Student: Which surface of this NUDIX domain-containing protein from Chloroflexota does the nanobody cover?

The target is: MTDRVSSAFMTQSSTILYDWTGAPVERLPSRIQCSASAFILNEQGHLLLQLRQDNRHWAMPGGRQDIGESITQTCVREVWEETGLRVRVKRLIGIYSDPTQFLVARYPGGEVVQICNMCFECEIIGGQLAISSESVDIGFYPPDALPEPVLLAHKIRIQDALAGAPQPFLR

The starting nanobody is: QVQLQESGGGLVQPGGSLRLSCAASGSDISDYLSGWYRQPPGKQREWVATIMRTGRTFYADSVKGRFAISRDNAKNTVYLQMNDLKPEDTAVYYCNAFRGFKKSWGQGTQVTVSS

Predicted complex (target, then binder):
Amino acid sequence: MTDRVSSAFMTQSSTILYDWTGAPVERLPSRIQCSASAFILNEQGHLLLQLRQDNRHWAMPGGRQDIGESITQTCVREVWEETGLRVRVKRLIGIYSDPTQFLVARYPGGEVVQICNMCFECEIIGGQLAISSESVDIGFYPPDALPEPVLLAHKIRIQDALAGAPQPFLR
Amino acid sequence: QVQLQESGGGLVQPGGSLRLSCAASGSDISDYLSGWYRQPPGKQREWVATIMRTGRTFYADSVKGRFAISRDNAKNTVYLQMNDLKPEDTAVYYCNAFRGFKKSWGQGTQVTVSS
Repeated sequence: MTDRVSSAFMTQSSTILYDWTGAPVERLPSRIQCSASAFILNEQGHLLLQLRQDNRHWAMPGGRQDIGESITQTCVREVWEETGLRVRVKRLIGIYSDPTQFLVARYPGGEVVQICNMCFECEIIGGQLAISSESVDIGFYPPDALPEPVLLAHKIRIQDALAGAPQPFLR
Repeated sequence: QVQLQESGGGLVQPGGSLRLSCAASGSDISDYLSGWYRQPPGKQREWVATIMRTGRTFYADSVKGRFAISRDNAKNTVYLQMNDLKPEDTAVYYCNAFRGFKKSWGQGTQVTVSS
């Protein structure tokens, strides 16, 4: 696993990594982080997306796994925290772990992490949609008329979810 | 790339029925999420119905119970059966096909519901 570095440090062939918006990464990731994302349709078949405050890209709800929880508990918790909805996990859409496929996140303070994400199809079972402080906007959109821009990492997952495949994607 | 052609529009009295067809060529329609939108006079285009690749169907509240979307993969065609038509259903109806974050649209077919 070779990262892009400044010209002063490039001594080996490297794989260029791109973050989830498609921007090239200037630093090697310092660790691997597990995360969940949630593909949620309402009764009209419209997809829940939020406009993230930090990068002004639309994304499915989700986030980082905390110590002490399973990844499906992560999914349910993050949806509740970010959107006010209660959901049940229905199935695994896929595992997204290839760092060359926009699976790098940048954190405040400059830390760069490699992401291993599990994307779940979820069913709404309660709650009331509310915007969190991490988002500028939130809503349900027809899957063929999503707002732009969507995080590139999330476009891959959404395309997989819409494919109707009988098995989860292994990415 | 899929090419789409709508047909079946026309003038109908309130309470009547029409069946719209969206014939696909160039690709198999079964590989796409497909749907119908409509543009009423003087208004923006609005979503009407969707059929997923799995065959699941979804409808706007204004048409639920009156309209039915379906797909015939052998004929490479998506249909919209419209029953109990009302004057507010008057619009140009467009089908679309969506895959890989790219949309294809038909040319549209006019539906007019008028006494």

Tutor: A patch of loops, strand and helix, including target Gln44 to His46, Pro143 to Leu146, and Lys155 to Gly164. Numbering runs sequentially along each chain, without an antibody scheme. All structures and binding effects here are computed, not measured.

Student: How does Phe101→Leu, in the nanobody's CDR3, rank against the start?

Tutor: Far below it in predicted binding. Phe101 rests against target Leu146, Lys155 and Ile158, whereas the mutant has no reliable pose. Leucine may be too small to cover that surface.

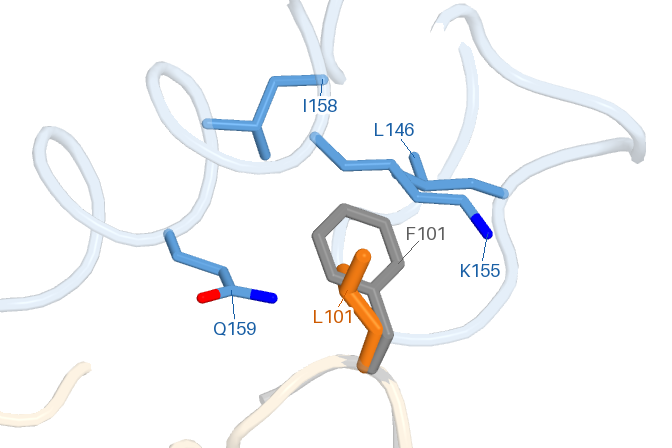
Phe101→Leu beside target Leu146, Lys155, Ile158 and Gln159, with the old side chain gray, the new one orange and target residues blue. The close-ups each come from a single predicted structure, whose polar contacts are dashed; the text counts only contacts that most of the models share.

Student: Does Phe98→Ile, also in CDR3, make the binder stickier?

Tutor: No, it is predicted to be much less sticky. The ring lies against target Pro143 and Asp144; with isoleucine, the binder cannot be placed confidently. A branched side chain probably replaces that flat face poorly.

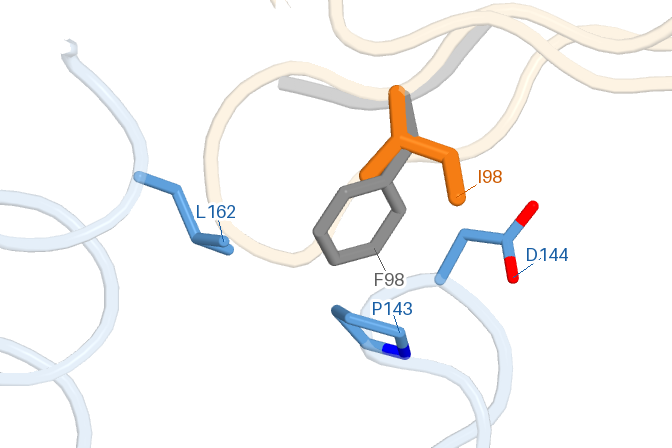
Phe98→Ile, laid onto the earlier pose, near target Pro143, Asp144 and Leu162.

Student: Is binding preserved, improved or reduced by Met52→Phe in CDR2?

Tutor: Improved, in the prediction. Methionine only grazes target Leu41, Gly45, Pro143 and Leu162, while phenylalanine settles against both leucines, plausibly burying more hydrophobic surface. This becomes the running best.

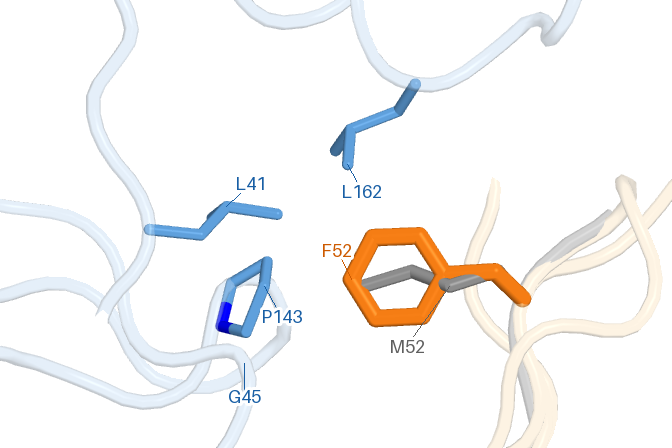
Met52→Phe among target Leu41, Gly45, Pro143 and Leu162.

Student: Does Thr54→Leu, further along CDR2, bind more tightly?

Tutor: No, modelled binding is far weaker. Threonine brushes target Gly164 and leucine presses against it, so closer contact does not explain the loss.

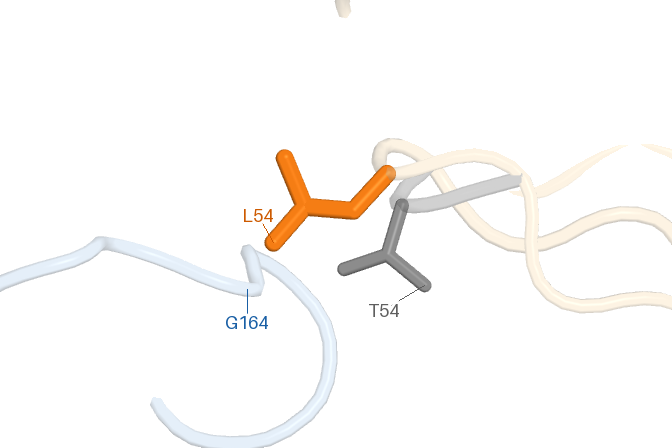
Thr54→Leu next to target Gly164.

Student: Where does Leu33→Phe + Phe58→Val + Gly100→Val rank?

Tutor: Its predicted rank is far below the running best, with no dependable pose. Previously, Leu33 in CDR1 meets target Pro143 and Asp144, Phe58 in CDR2 covers target Glu43 to Gly45, and Gly100 in CDR3 skims target Gln159. Crowding or lost packing could be responsible, but no substitution is isolated.

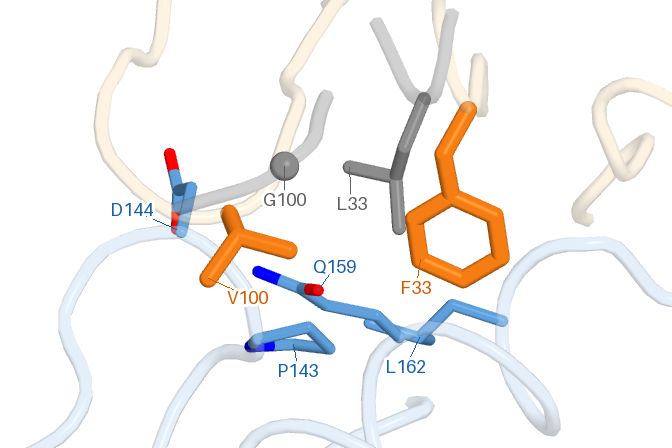
Leu33→Phe and Gly100→Val, with target Pro143, Asp144, Gln159 and Leu162.

Student: Is Arg53→Ile + Thr54→Asp + Gly100→Leu stickier?

Tutor: Yes, it is expected to be stickier, and all three carry forward. Ile53 in CDR2 keeps arginine's packing on target Ala163 but loses its backbone hydrogen bond. Asp54 and Leu100, like their predecessors, only brush target Gly164 and Gln159, and binder Arg56 now nears target Arg91. These contacts leave the gain unexplained, though lowering CDR2's positive charge might suit nearby target Lys90 and Arg91.

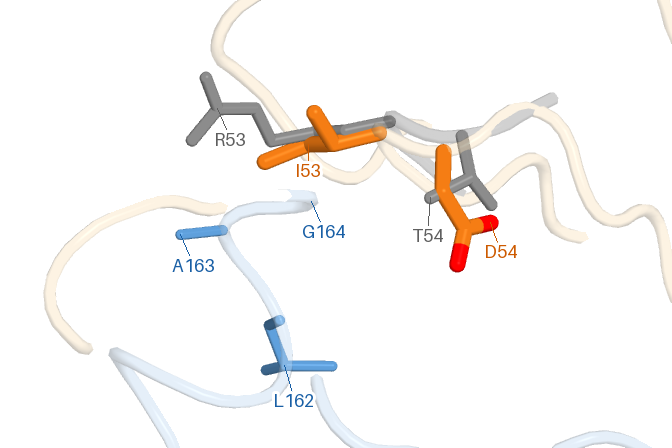
Arg53→Ile and Thr54→Asp beside target Leu162, Ala163 and Gly164.

Student: What happens to binding with Asp31→Glu + Phe101→Trp?

Tutor: Predicted binding improves, giving a new running best. Position 31 in CDR1 makes no lasting contact either way. Trp101 keeps the packing on target Leu146, Lys155, Ile158 and Gln159, and adds a hydrogen bond to Gln159. Binder Leu100 now packs there too, although Leu33 loses target Leu162 and Phe98 loses target Pro143. The larger ring with its NH donor is the likelier contributor, but it is not tested alone.

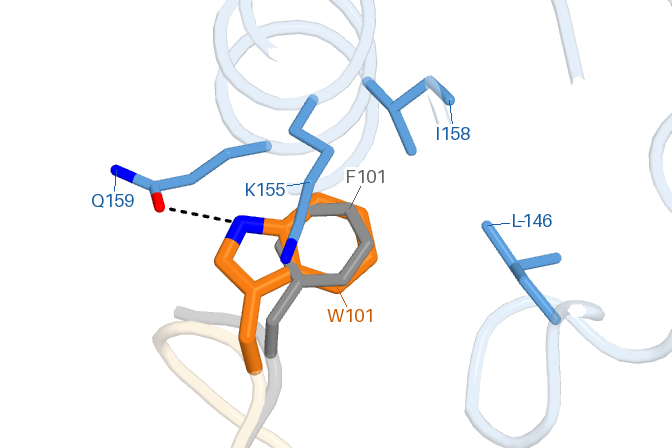
Phe101→Trp against target Leu146, Lys155, Ile158 and Gln159.

Student: Does Lys103→Tyr in CDR3 tighten binding?

Tutor: No, computed binding is much weaker. Lysine packs against target Asp144 and hydrogen-bonds to its backbone. Tyrosine touches target Asp144 and Ala145 without that bond, and binder Trp101 loses its bond to Gln159. Extra hydrophobic contacts elsewhere apparently cannot compensate.

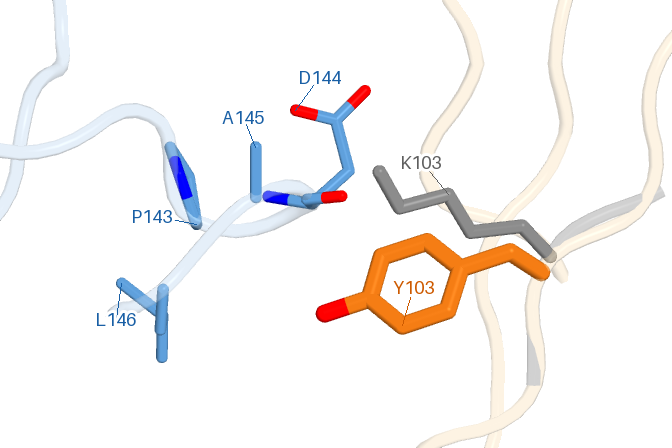
Lys103→Tyr by target Pro143, Asp144, Ala145 and Leu146.

Student: How does Phe52→Asn + Phe98→His + Lys103→Asn compare with the running best?

Tutor: It falls far below in the prediction, and the pose changes. The old contacts with target Leu41, Leu162 and Asp144 go. Asn52 instead bonds to the backbone of target Thr21 and touches Gly22, His98 meets target Phe102, and Asn103 has no stable partner. Removing several anchors together probably unseats the binder.

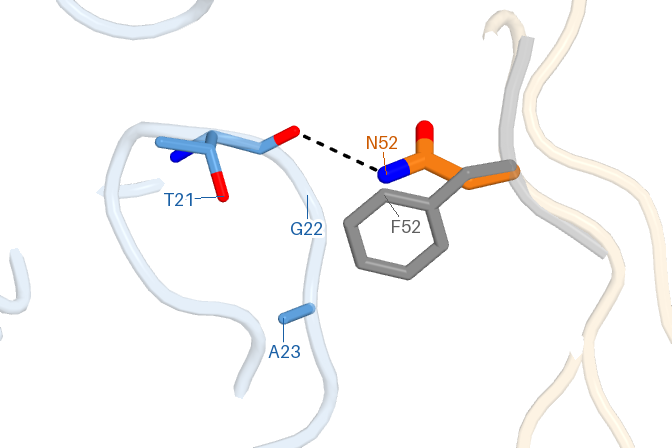
Phe52→Asn near target Thr21, Gly22 and Ala23, with the old binder laid onto the new pose.

Student: Does Asp54→Gly + Arg56→His, both in CDR2, add stickiness?

Tutor: No, the modelled mutant is far less sticky. In the running best, Arg56 forms a salt bridge with target Glu121, despite the like charges of Lys90 and Arg91 nearby. Shorter, mostly neutral histidine makes no persistent contact. Gly54 loses the light touch on target Gly164, and the Trp101 hydrogen bond also goes, so the cause is uncertain.

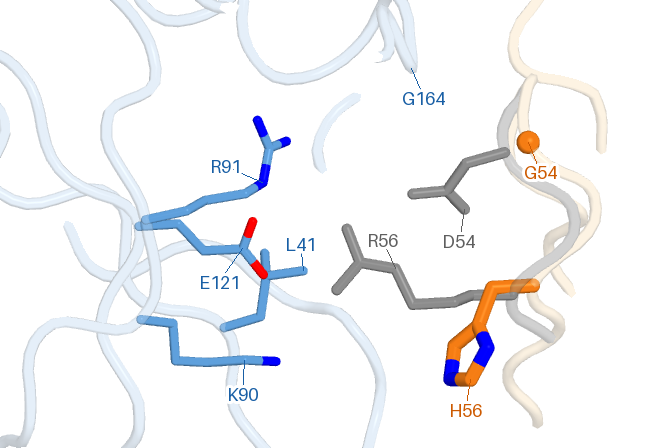
Asp54→Gly and Arg56→His, with target Lys90, Arg91, Glu121 and Gly164.

Student: Is binding preserved after Phe58→Arg?

Tutor: It is predicted to drop sharply. Phenylalanine spans target Glu43, Gln44 and Gly45; arginine keeps only the last two and forms no salt bridge with the glutamate. Binder Trp101 also trades its bond to target Gln159 for one to the Lys155 backbone. This loop seems to prefer a flat ring to a flexible charge.

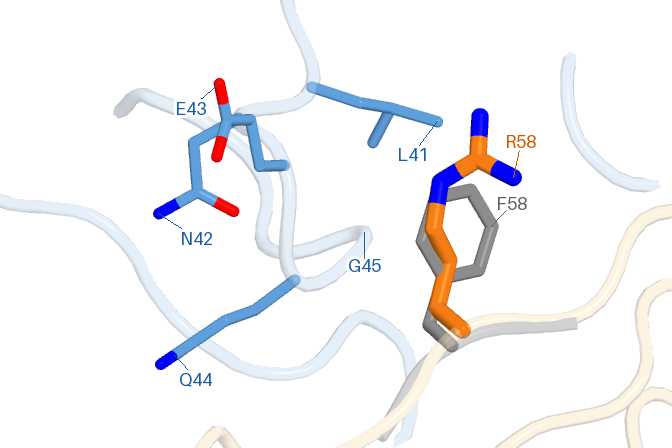
Phe58→Arg along target Leu41 to Gly45.

Student: Does Ile53→Phe + Asp54→Ser + Leu100→Asn hold on more tightly?

Tutor: No, expected binding is far weaker. Phe53 adds target Leu162 to its Ala163 contact, while Ser54 leaves target Gly164. Asn100 swaps packing on target Gln159 for a hydrogen bond, and Trp101 loses its own bond there. The two may compete for that glutamine, but the substitutions' effects cannot be separated.

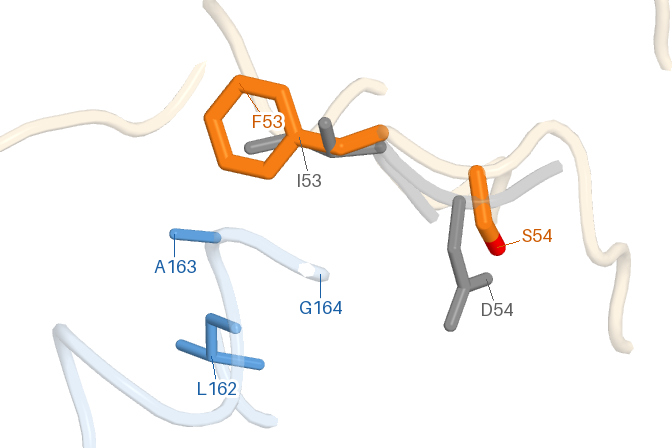
Ile53→Phe and Asp54→Ser near target Leu162, Ala163 and Gly164.

Student: Where would you place Phe52→Leu + Phe58→Leu + Phe98→Ser?

Tutor: Far below the running best in predicted binding, and without a trustworthy pose. The rings that cover target Leu41 and Leu162, Glu43 to Gly45, and Asp144 all disappear. Smaller side chains presumably leave too little packing.

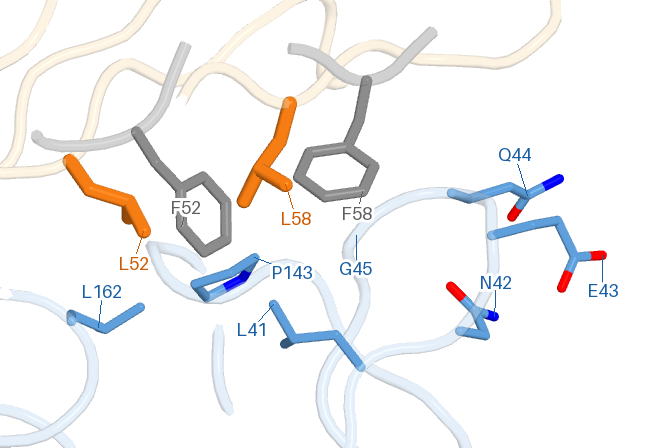
Phe52→Leu and Phe58→Leu, with target Leu41 to Gly45, Pro143 and Leu162.

Student: Is the binder stickier with Ile53→Tyr + Asn96→Arg + Trp101→Phe?

Tutor: No, much less sticky, by prediction. Tyr53 spreads from target Ala163 onto Leu162 and Gly164. In CDR3, Arg96 replaces asparagine's hydrogen bond to target Asp144 with a salt bridge, a backbone bond and packing. However, Phe101 loses target Leu146 and the Gln159 bond, Phe52 loses target Leu162, and Lys103 loses its backbone bond to Asp144. The bulkier newcomers may displace useful neighbours.

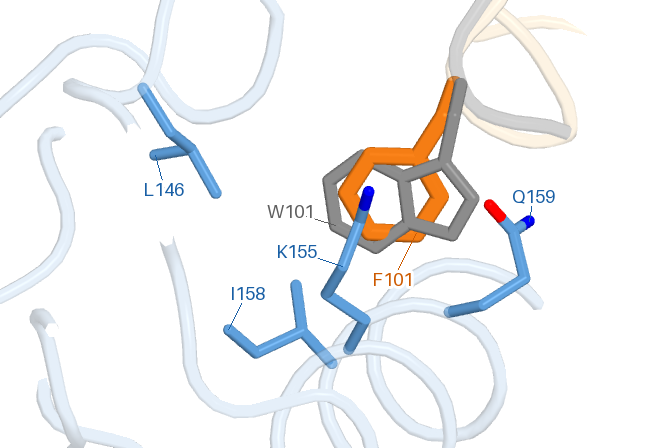
Trp101→Phe beside target Leu146, Lys155, Ile158 and Gln159.

Student: Does Arg56→Phe preserve, improve or reduce binding?

Tutor: It greatly reduces computed binding. Phenylalanine makes no steady contact, removing both the proximity to target Lys90 and Arg91 and the salt bridge to Glu121. As with histidine, this suggests the bridge outweighs the repulsion.

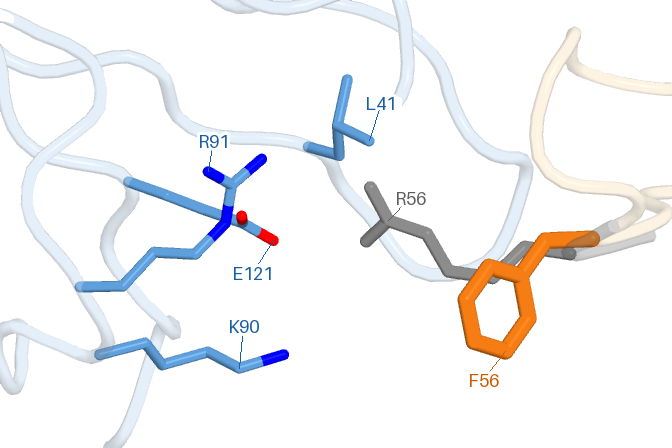
Arg56→Phe near target Leu41, Lys90, Arg91 and Glu121.

Student: Which design is best overall?

Tutor: The one carrying Asp31→Glu + Met52→Phe + Arg53→Ile + Thr54→Asp + Gly100→Leu + Phe101→Trp. It is predicted to bind far better than the start, with a confidently modelled interface.

Its sequence is: QVQLQESGGGLVQPGGSLRLSCAASGSDISEYLSGWYRQPPGKQREWVATIFIDGRTFYADSVKGRFAISRDNAKNTVYLQMNDLKPEDTAVYYCNAFRLWKKSWGQGTQVTVSS

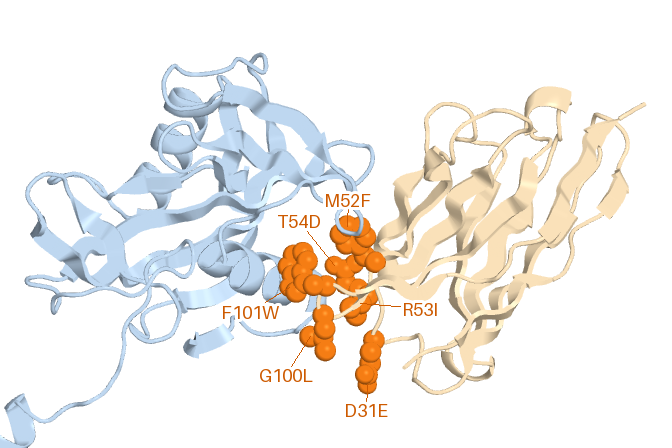
The final complex, with the target pale blue, the binder pale orange and side chains that differ from the start as orange spheres.

Student: So what does this target want from a binder?

Tutor: The predictions favor aromatic rings on the binder: Phe52 against target Leu41 and Leu162, Phe58 over Glu43 to Gly45, Phe98 against Asp144, and Trp101 across Leu146, Lys155, Ile158 and Gln159. They also favor Lys103 bonding to target Asp144 and Arg56 reaching target Glu121. Binder Tyr37 and Asn96 bond to Asp144 too, while Leu33, Trp47, Ile53 and Leu100 supply packing, though none of these is tested alone.

They disfavor shrinking those rings, arginine at 58, leucine at 54, and rings in place of Arg56 or Lys103. An added contact is no guarantee of better predicted binding, especially when existing ones are lost.